# An antibody Fv against a Veillonella DUF2513 protein

The target is a DUF2513 domain-containing protein from Veillonella, possibly a single domain of it: MKIDYSLCRDILLTVQNSPLPSVNNNDSINFPDINRIIIDYHIHILVYNGLLSGKNASSKSRDYLYLDLALTHDGQQFVDLLSSDTIWNKVKDYAIQKAIPLTFDTLIHIAQSLL

The starting Fv, numbered sequentially along each chain: VH: EVKLEESGGGLVQPGGSMKLSCAASGFTGKIRGMDWVRQSPEKGLEWVAEIFSPEDEQAIHYAESVKGRFTVSRDDSKSSVYLQMNSLRAEDTGIYYCSGPNYNYWGQGTLVTVSA VL: QVVLTQSPGIMSASPGEKVTITCSASSSVSFIYWFQQKPGTSPKLWIYSTSNLNSGVPARFRGSGSGTSYSLTISRMEAEDAATYYCQQLSLLPLTFGGGTKLEIK

In silico complex, binder last:
């Protein structure tokens, strides 16, 4: 499954906007027109890449389940740089024009260069 | 087919000025980005500047060695990008290319010689 | 800024030999580009995003690497491959090129 970096950003923003230091689990993070499996996979990608922390609670009945999801320092830096839709769209457009592959690293580096 | 053509190079004394042009043809729509790259025997290829023009704004970035001396501009009505070079130094000597932002197309280059 | 060091600076290879050109970055980058340039011509984008061959590039070319260490490999040298090859990083401004590797045919 191809990583949707816009969804990754939306997940991180959802966790940032929580009034608590962490959200209970994956089910606290919802988007109306996006399948649960897709959201769960992207949460896993964010944990694996060190932008979220969480306790792995995956099982045979539920893939990619995490408890106590919270932003890491890297996750907080990502959303601090890229929370603005204007900046996000500029960064994506620059990457498209330069044929830069989208990754968490390239997104951060472009944002730092353009700001 | 996209085609880029540089012009405006030549001989100039140190401290002088020169304006290079990059004319583009074969684009659908307006030019959204362009890079200037120069080449010399001593340094090889060296990135000089870029202009990136998202829908509502534009960003221009320069190599540290040319910042404050070189200015990029554009004229969309002529499908052209320009490089104004001021306070020229001997180390600015080289062939100047314009290239698309992903480097898939390059002009033929125009020679700039900075010599007393 | 990120300094790219290419090795070797000059090399020769006989037809059919395997050729490897390296590009070392002074700090980690996410990907690199490779350019081929023949005398009297403009550079050509040869390999983009580390490993993708640009249109018209023969299948004997291969790009690989990650982090600070990247390479361009030719499985079997041909006379038309004699050229200067440059690597470039586009991860951080200012954009930077390697010093080039001149590849000659024996």
């Amino acid at each position: 499954m191809k990583i949707d970096y816009s969804l990754c950003r939306d997940i991180l923003l959802t966790v940032q906007n929580s009034p608590l230091p962490s959200v209970n689990n994956n089910d606290s993070i919802n988007f109306p027109d996006i399948n649960r499996i897709i959201i769960d996979y992207h949460i896993h990608i964010l944990v694996y890449n060190g932008l979220l922390s969480g306790k792995n609670a995956s099982s045979k009945s539920r893939d990619y389940l995490y408890l106590d999801l919270a932003l890491t320092h890297d996750g907080q830096q990502f959303v601090d740089l890229l929370s603005s839709d204007t900046i996000w769209n500029k960064v994506k457009d620059y990457a498209i024009q330069k044929a830069i592959p989208l990754t968490f690293d390239t997104l951060i580096h472009i944002a730092q260069s353009l700001l | 087919e996209v085609k880029l053509e540089e012009s405006g190079g030549g001989l100039v004394q140190p401290g002088g000025s020169m304006k290079l042009s990059c004319a583009a043809s074969g684009f659908t729509g307006k030019i959204r980005g362009m890079d200037w790259v120069r080449q010399s025997p001593e340094k090889g290829l060296e990135w000089v500047a870029e202009i990136f023009s998202p829908e509502d704004e534009q960003a221009i970035h320069y190599a540290e060695s040319v910042k404050g001396r070189f200015t990029v501009s554009r004229d969309d009505s002529k499908s052209s990008v320009y490089l104004q070079m001021n306070s020229l130094r001997a180390e600015d000597t080289g062939i100047y290319y314009c290239s698309g932002p992903n480097y898939n197309y390059w002009g033929q280059g125009t020679l700039v010689t900075v010599s007393a | 800024q990120v300094v790219l060091t290419q090795s070797p600076g000059i090399m020769s290879a006989s037809p059919g030999e395997k050729v490897t050109i390296t590009c070392s970055a002074s700090s980690s980058v996410s990907f690199i580009y490779w350019f081929q340039q023949k005398p009297g011509t403009s550079p050509k984008l040869w390999i983009y995003s580390t490993s993708n061959l640009n249109s018209g590039v023969p299948a004997r070319f291969r790009g690989s690497g990650s982090g600070t260490s990247y390479s361009l490999t030719i499985s079997r040298m041909e006379a038309e491959d004699a050229a200067t090859y440059y690597c470039q990083q586009l991860s951080l401004l200012p954009l930077t090129f390697g010093g080039g590797t001149k590849l000659e045919i024996k």

Every structure here is predicted, and every effect rests on a computed rating of the modelled interface, not on measurement.

## The light-chain loops

What does light-chain N54->A/S91->L do, given that N54 has no steady target contact and S91 only grazes target H109? It scores far above the starting design and becomes the parent sequence. A54 still makes no steady contact, but L91 packs against target T106 and H109, and light-chain S30 gains a hydrogen bond to target D105. Leucine probably covers helix surface that serine leaves open, though neither mutation is tested alone.

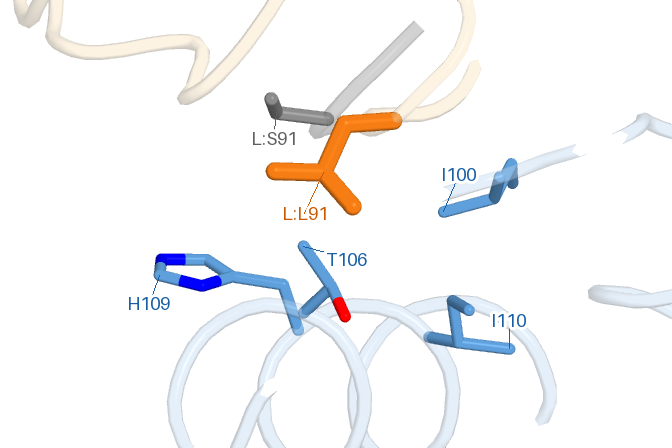
Light-chain S91->L beside target T106 and H109, with the old side chain gray, the new one orange and target residues blue. Here and below, any dashes link polar atoms that lie close in one sampled model; the text counts only contacts that most of the models share.

How does heavy-chain G29->D/Q58->T fare with light-chain L91->S/L92->S? The heavy-chain pair has no steady contacts, while both leucines lie against target H109. Predicted affinity is far lower. The serines barely reach the target and the heavy-chain replacements add no contacts, so lost hydrophobic packing is the likeliest cause.

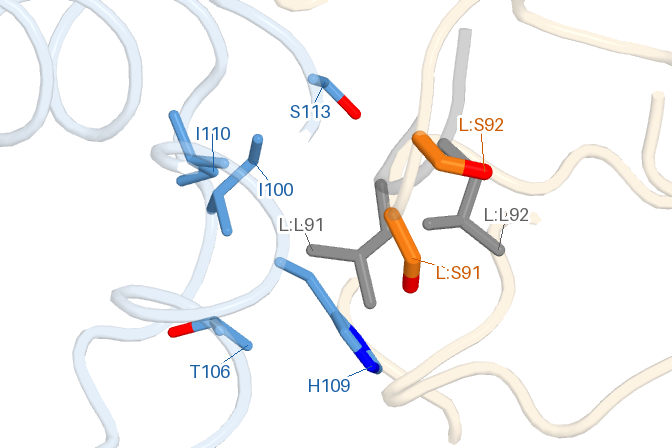
Light-chain L91->S/L92->S near target T106, H109 and S113.

And heavy-chain P101->V/Y103->D with light-chain L91->I/L95->F? P101 packs on target Q97 and K98, with a backbone hydrogen bond to the latter, and L91 covers target T106 and H109. Y103 and L95 both brush target K98, and L95 also target Y94. This round comes out far behind in the prediction. No reliable pose emerges, so the contacts cannot tell us which mutation is responsible.

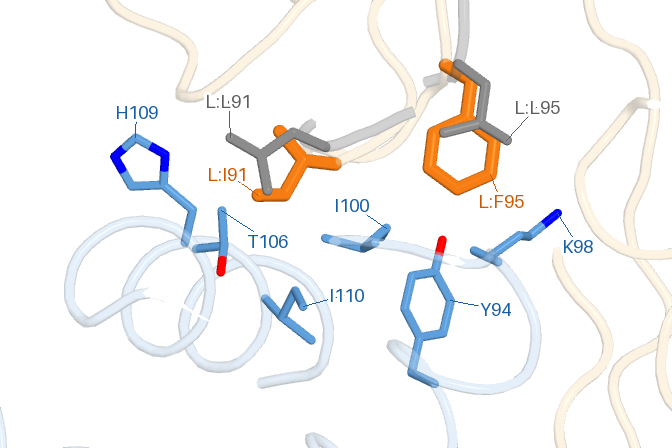
Light-chain L91->I/L95->F with target Y94, K98, T106 and H109.

## Around target Q97, K98 and H109

Heavy-chain G33, in CDR-H1, only skims target Q97, so what happens with G33->Y? It scores below the parent sequence. The tyrosine packs on target Q97 and K98, but heavy-chain P101 and N102 lose contacts with those same residues. The large ring seems to crowd out CDR-H3.

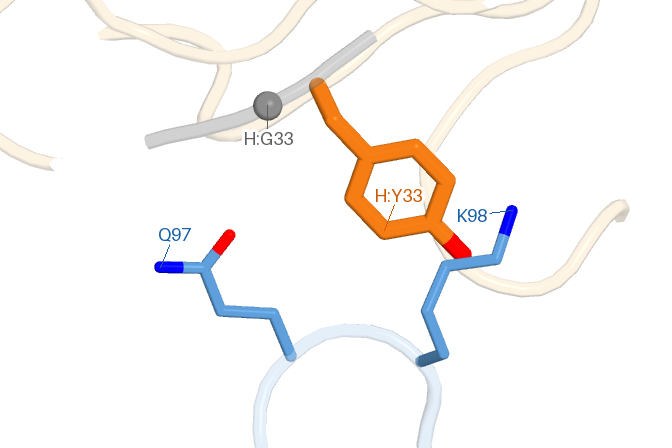
Heavy-chain G33->Y next to target Q97 and K98.

What of light-chain L90->S/L92->Q, where L90 lightly touches target K98 and I100, and L92 rests on target H109? The pair falls far behind in the prediction. Q92 still packs on H109, and S90 still grazes I100. So small a change in contacts explains little, though polar replacements may support CDR-L3 less well.

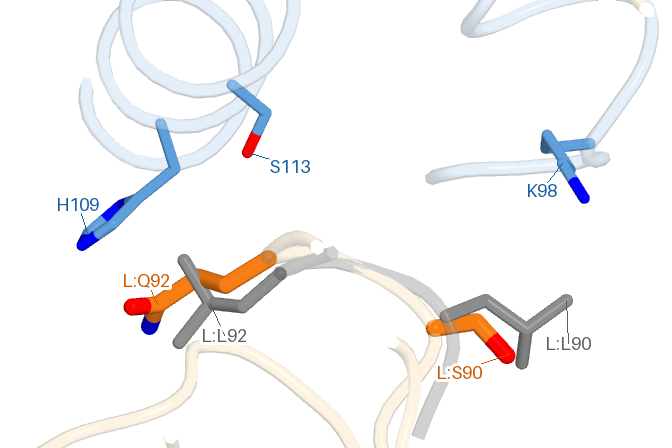
Light-chain L90->S/L92->Q near target K98, H109 and S113.

Light-chain F31 covers target I100 and P101, and light-chain L93 meets target S113. How does F31->I/L93->I compare? Its predicted affinity is lower. I31 keeps I100 but loses P101, while I93 trades packing on S113 for a backbone hydrogen bond. New hydrogen bonds from light-chain S28 and S30 to target H109 apparently do not repay the lost packing.

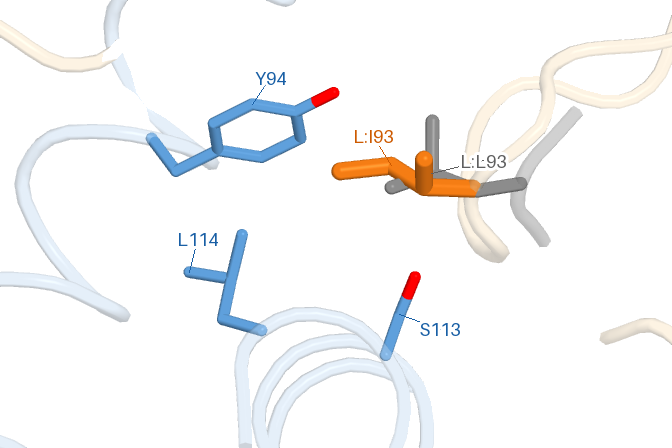
Light-chain L93->I with target Y94, S113 and L114.

## CDR-H2 and the helix carrying target D93

Heavy-chain P54 has no steady contact with the target. What follows from P54->H? It comes out ahead in the prediction and is carried forward. Histidine packs on target N89, K90 and D93 and hydrogen-bonds to D93, while heavy-chain F52 gains target L114 and heavy-chain S53 bonds to target Q97. A polar ring that can both pack and donate a hydrogen bond plausibly suits this charged surface.

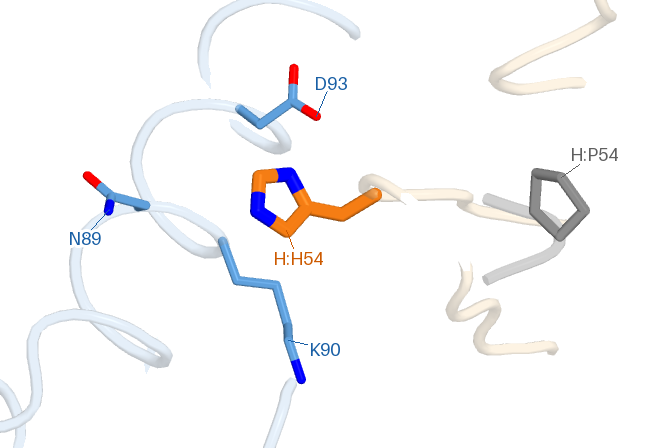
Heavy-chain P54->H by target N89, K90 and D93, with the old binder laid onto the new pose.

What about heavy-chain F52->L with light-chain S49->A/L92->R/L95->I? F52 spans target K90, D93, Y94, Q97 and L114. On the light chain, S49 skims target A99 and P101, L92 lies on target H109, and L95 brushes target K98. The set scores far below the parent sequence. L52 reaches only target Y94, Q97 and K98, and the salt bridge from heavy-chain E57 to target K90 disappears, although R92 gains a hydrogen bond to H109. Losing the broad aromatic ring is a reasonable suspect, but one of four.

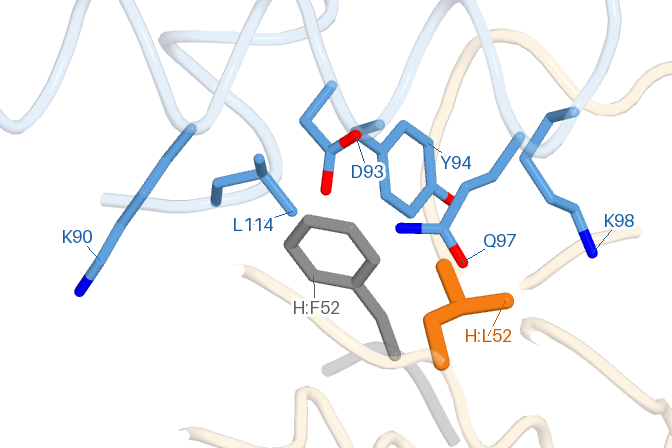
Heavy-chain F52->L among target K90, D93, Y94, Q97, K98 and L114.

## CDR-H3 and CDR-L3

Heavy-chain N102 packs on target K98, and light-chain L92 on target H109. Where does N102->Q/L92->I land? Behind the parent sequence in the prediction. Q102 hydrogen-bonds to the backbone of target I96 and Q97 and packs on target A99, but heavy-chain P101 and S53 lose contacts with Q97, and I92 barely reaches H109. Either mutation could be the cause.

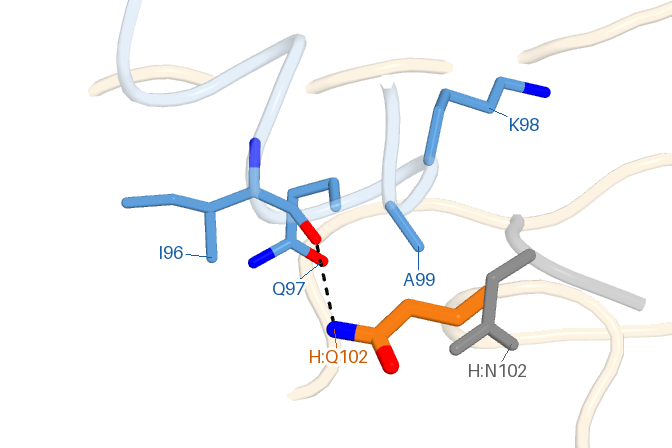
Heavy-chain N102->Q beside target I96, Q97, K98 and A99.

Heavy-chain Y103 now lacks any steady target contact, so what does Y103->W change? Predicted affinity is lower. Tryptophan only grazes target K98, while heavy-chain P101 and N102 lose contacts with target Q97 and K98. In this setting, the larger ring appears to unsettle the loop for little return.

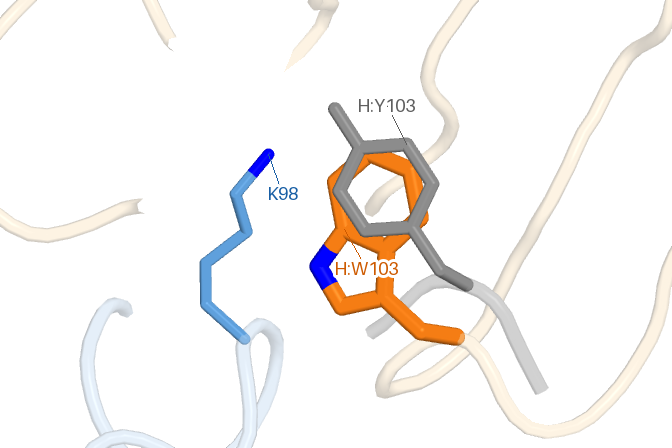
Heavy-chain Y103->W near target K98.

How does light-chain L92->I behave alone, replacing the leucine on target H109? It scores about level with the parent sequence, which stays. Isoleucine also packs on H109, suggesting that either hydrophobic shape serves.

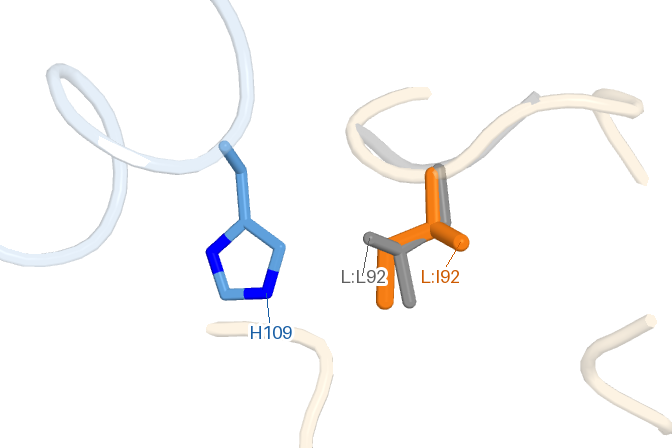
Light-chain L92->I with target H109.

And heavy-chain N102->Q alone, replacing the asparagine against target K98? It scores below the parent sequence, so it probably accounts for the earlier pair's decline. Glutamine again bonds to the target backbone at I96 and Q97, but heavy-chain P101 gives up its packing on Q97 and its hydrogen bond to K98. That exchange seems unfavorable here.

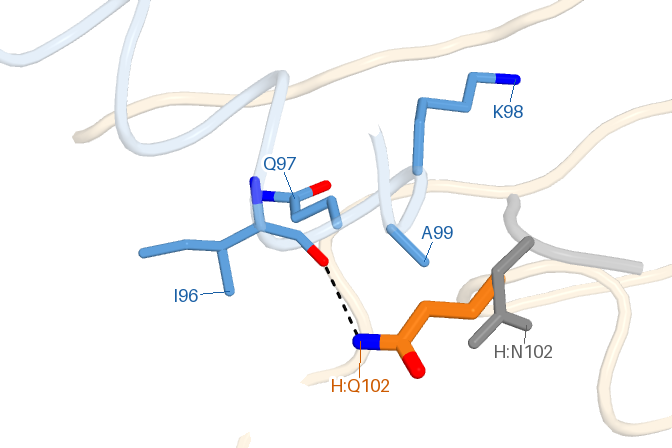
Heavy-chain N102->Q alongside target I96, Q97, K98 and A99.

What happens when heavy-chain G33->V/N102->Q/Y103->W joins light-chain L93->F? Beforehand, G33 skims target Q97, N102 packs on target K98, Y103 has no steady contact, and L93 meets target S113. The combination comes out ahead in the prediction and becomes the parent sequence. V33 packs on Q97 and K98, W103 now packs on K98, Q102 makes its bonds to the target backbone, and F93 rests on S113. Two of these mutations scored below their parent sequence alone, so context evidently matters. Valine may fill space without tyrosine's crowding, but no single mutation can claim the gain.

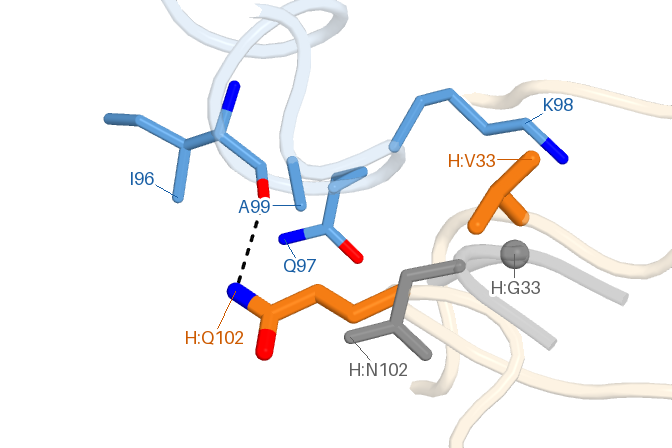
Heavy-chain G33->V/N102->Q with target I96, Q97, K98 and A99.

## The charged edge near target K90

Heavy-chain E57 forms a salt bridge with target K90, while heavy-chain N104 has no steady contact. What does E57->D/N104->K bring? Predicted affinity is essentially unchanged, and neither mutation is kept. D57 preserves the salt bridge, and K104 finds no steady partner.

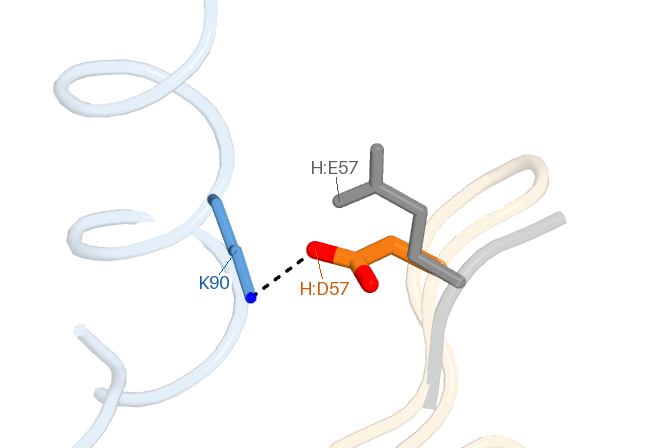
Heavy-chain E57->D and target K90, in the round with two mutations.

What if heavy-chain E57->D alone alters that partner of target K90? It scores below the parent sequence. The bridge survives, though the shorter aspartate may make it with poorer geometry. K104 may have offset that cost in the previous round, but the contacts do not show how.

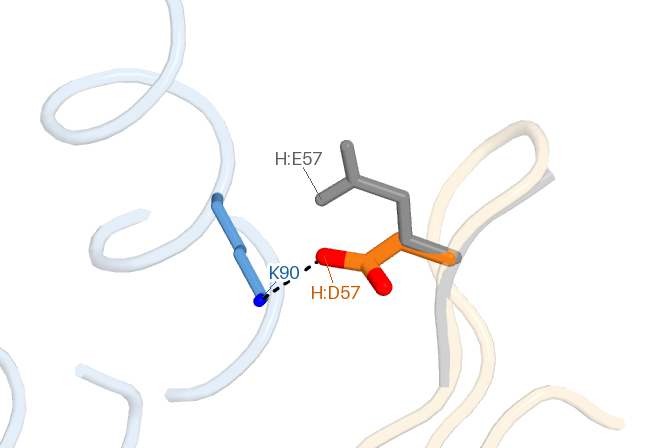
Heavy-chain E57->D and target K90, in the round with one mutation.

What does heavy-chain E55->N do at a CDR-H2 position with no steady target contact? The prediction puts it on a par with the parent sequence, which is retained. Asparagine makes no steady contact either, so this charge seems to matter little.

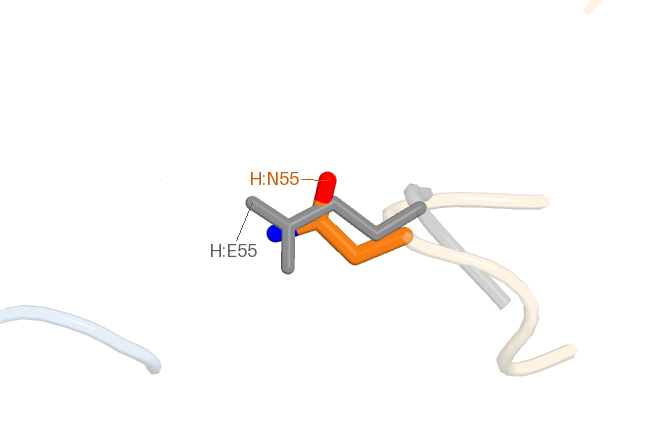
Heavy-chain E55->N, with no target residue near enough to draw.

## What the target asks of a binder

The best design carries heavy-chain G33->V/P54->H/N102->Q/Y103->W and light-chain N54->A/S91->L/L93->F. It scores far above the starting design, with a confidently predicted interface.

Its sequence is: VH: EVKLEESGGGLVQPGGSMKLSCAASGFTGKIRVMDWVRQSPEKGLEWVAEIFSHEDEQAIHYAESVKGRFTVSRDDSKSSVYLQMNSLRAEDTGIYYCSGPQWNYWGQGTLVTVSA VL: QVVLTQSPGIMSASPGEKVTITCSASSSVSFIYWFQQKPGTSPKLWIYSTSNLASGVPARFRGSGSGTSYSLTISRMEAEDAATYYCQQLLLFPLTFGGGTKLEIK

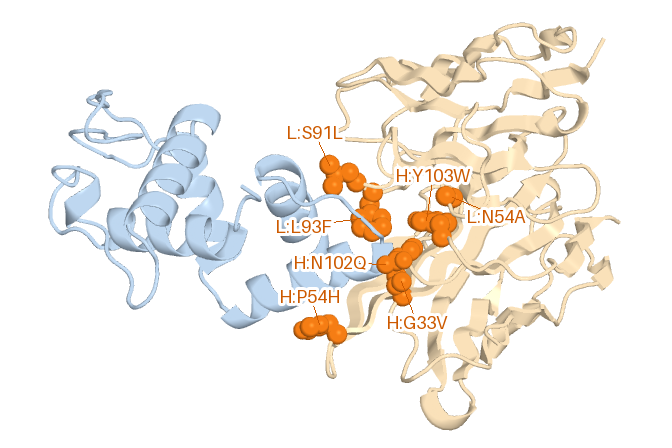
The final complex, with the target pale blue, the binder pale orange and side chains that differ from the start as orange spheres.

The predictions favor surrounding target K98 with both charge and packing: salt bridges from heavy-chain D35 and E50, and contact from heavy-chain V33 and W103. Along target K90, D93 and Y94, they favor heavy-chain H54 for its hydrogen bond, glutamate over aspartate at heavy-chain 57, and probably the aromatic heavy-chain F52. Heavy-chain R32 keeps its salt bridge to target D93, though it is never varied.

Across target I100, P101, T106, H109 and S113, the favored designs present hydrophobic side chains at light-chain 31 and 90 to 93, with leucine or isoleucine serving at 92. The predictions argue against polar replacements in that CDR-L3 stretch, although these are only tried in groups. They also disfavor tyrosine at heavy-chain 33, and heavy-chain Q102 or W103 introduced alone, since those two come out ahead only as part of a larger set.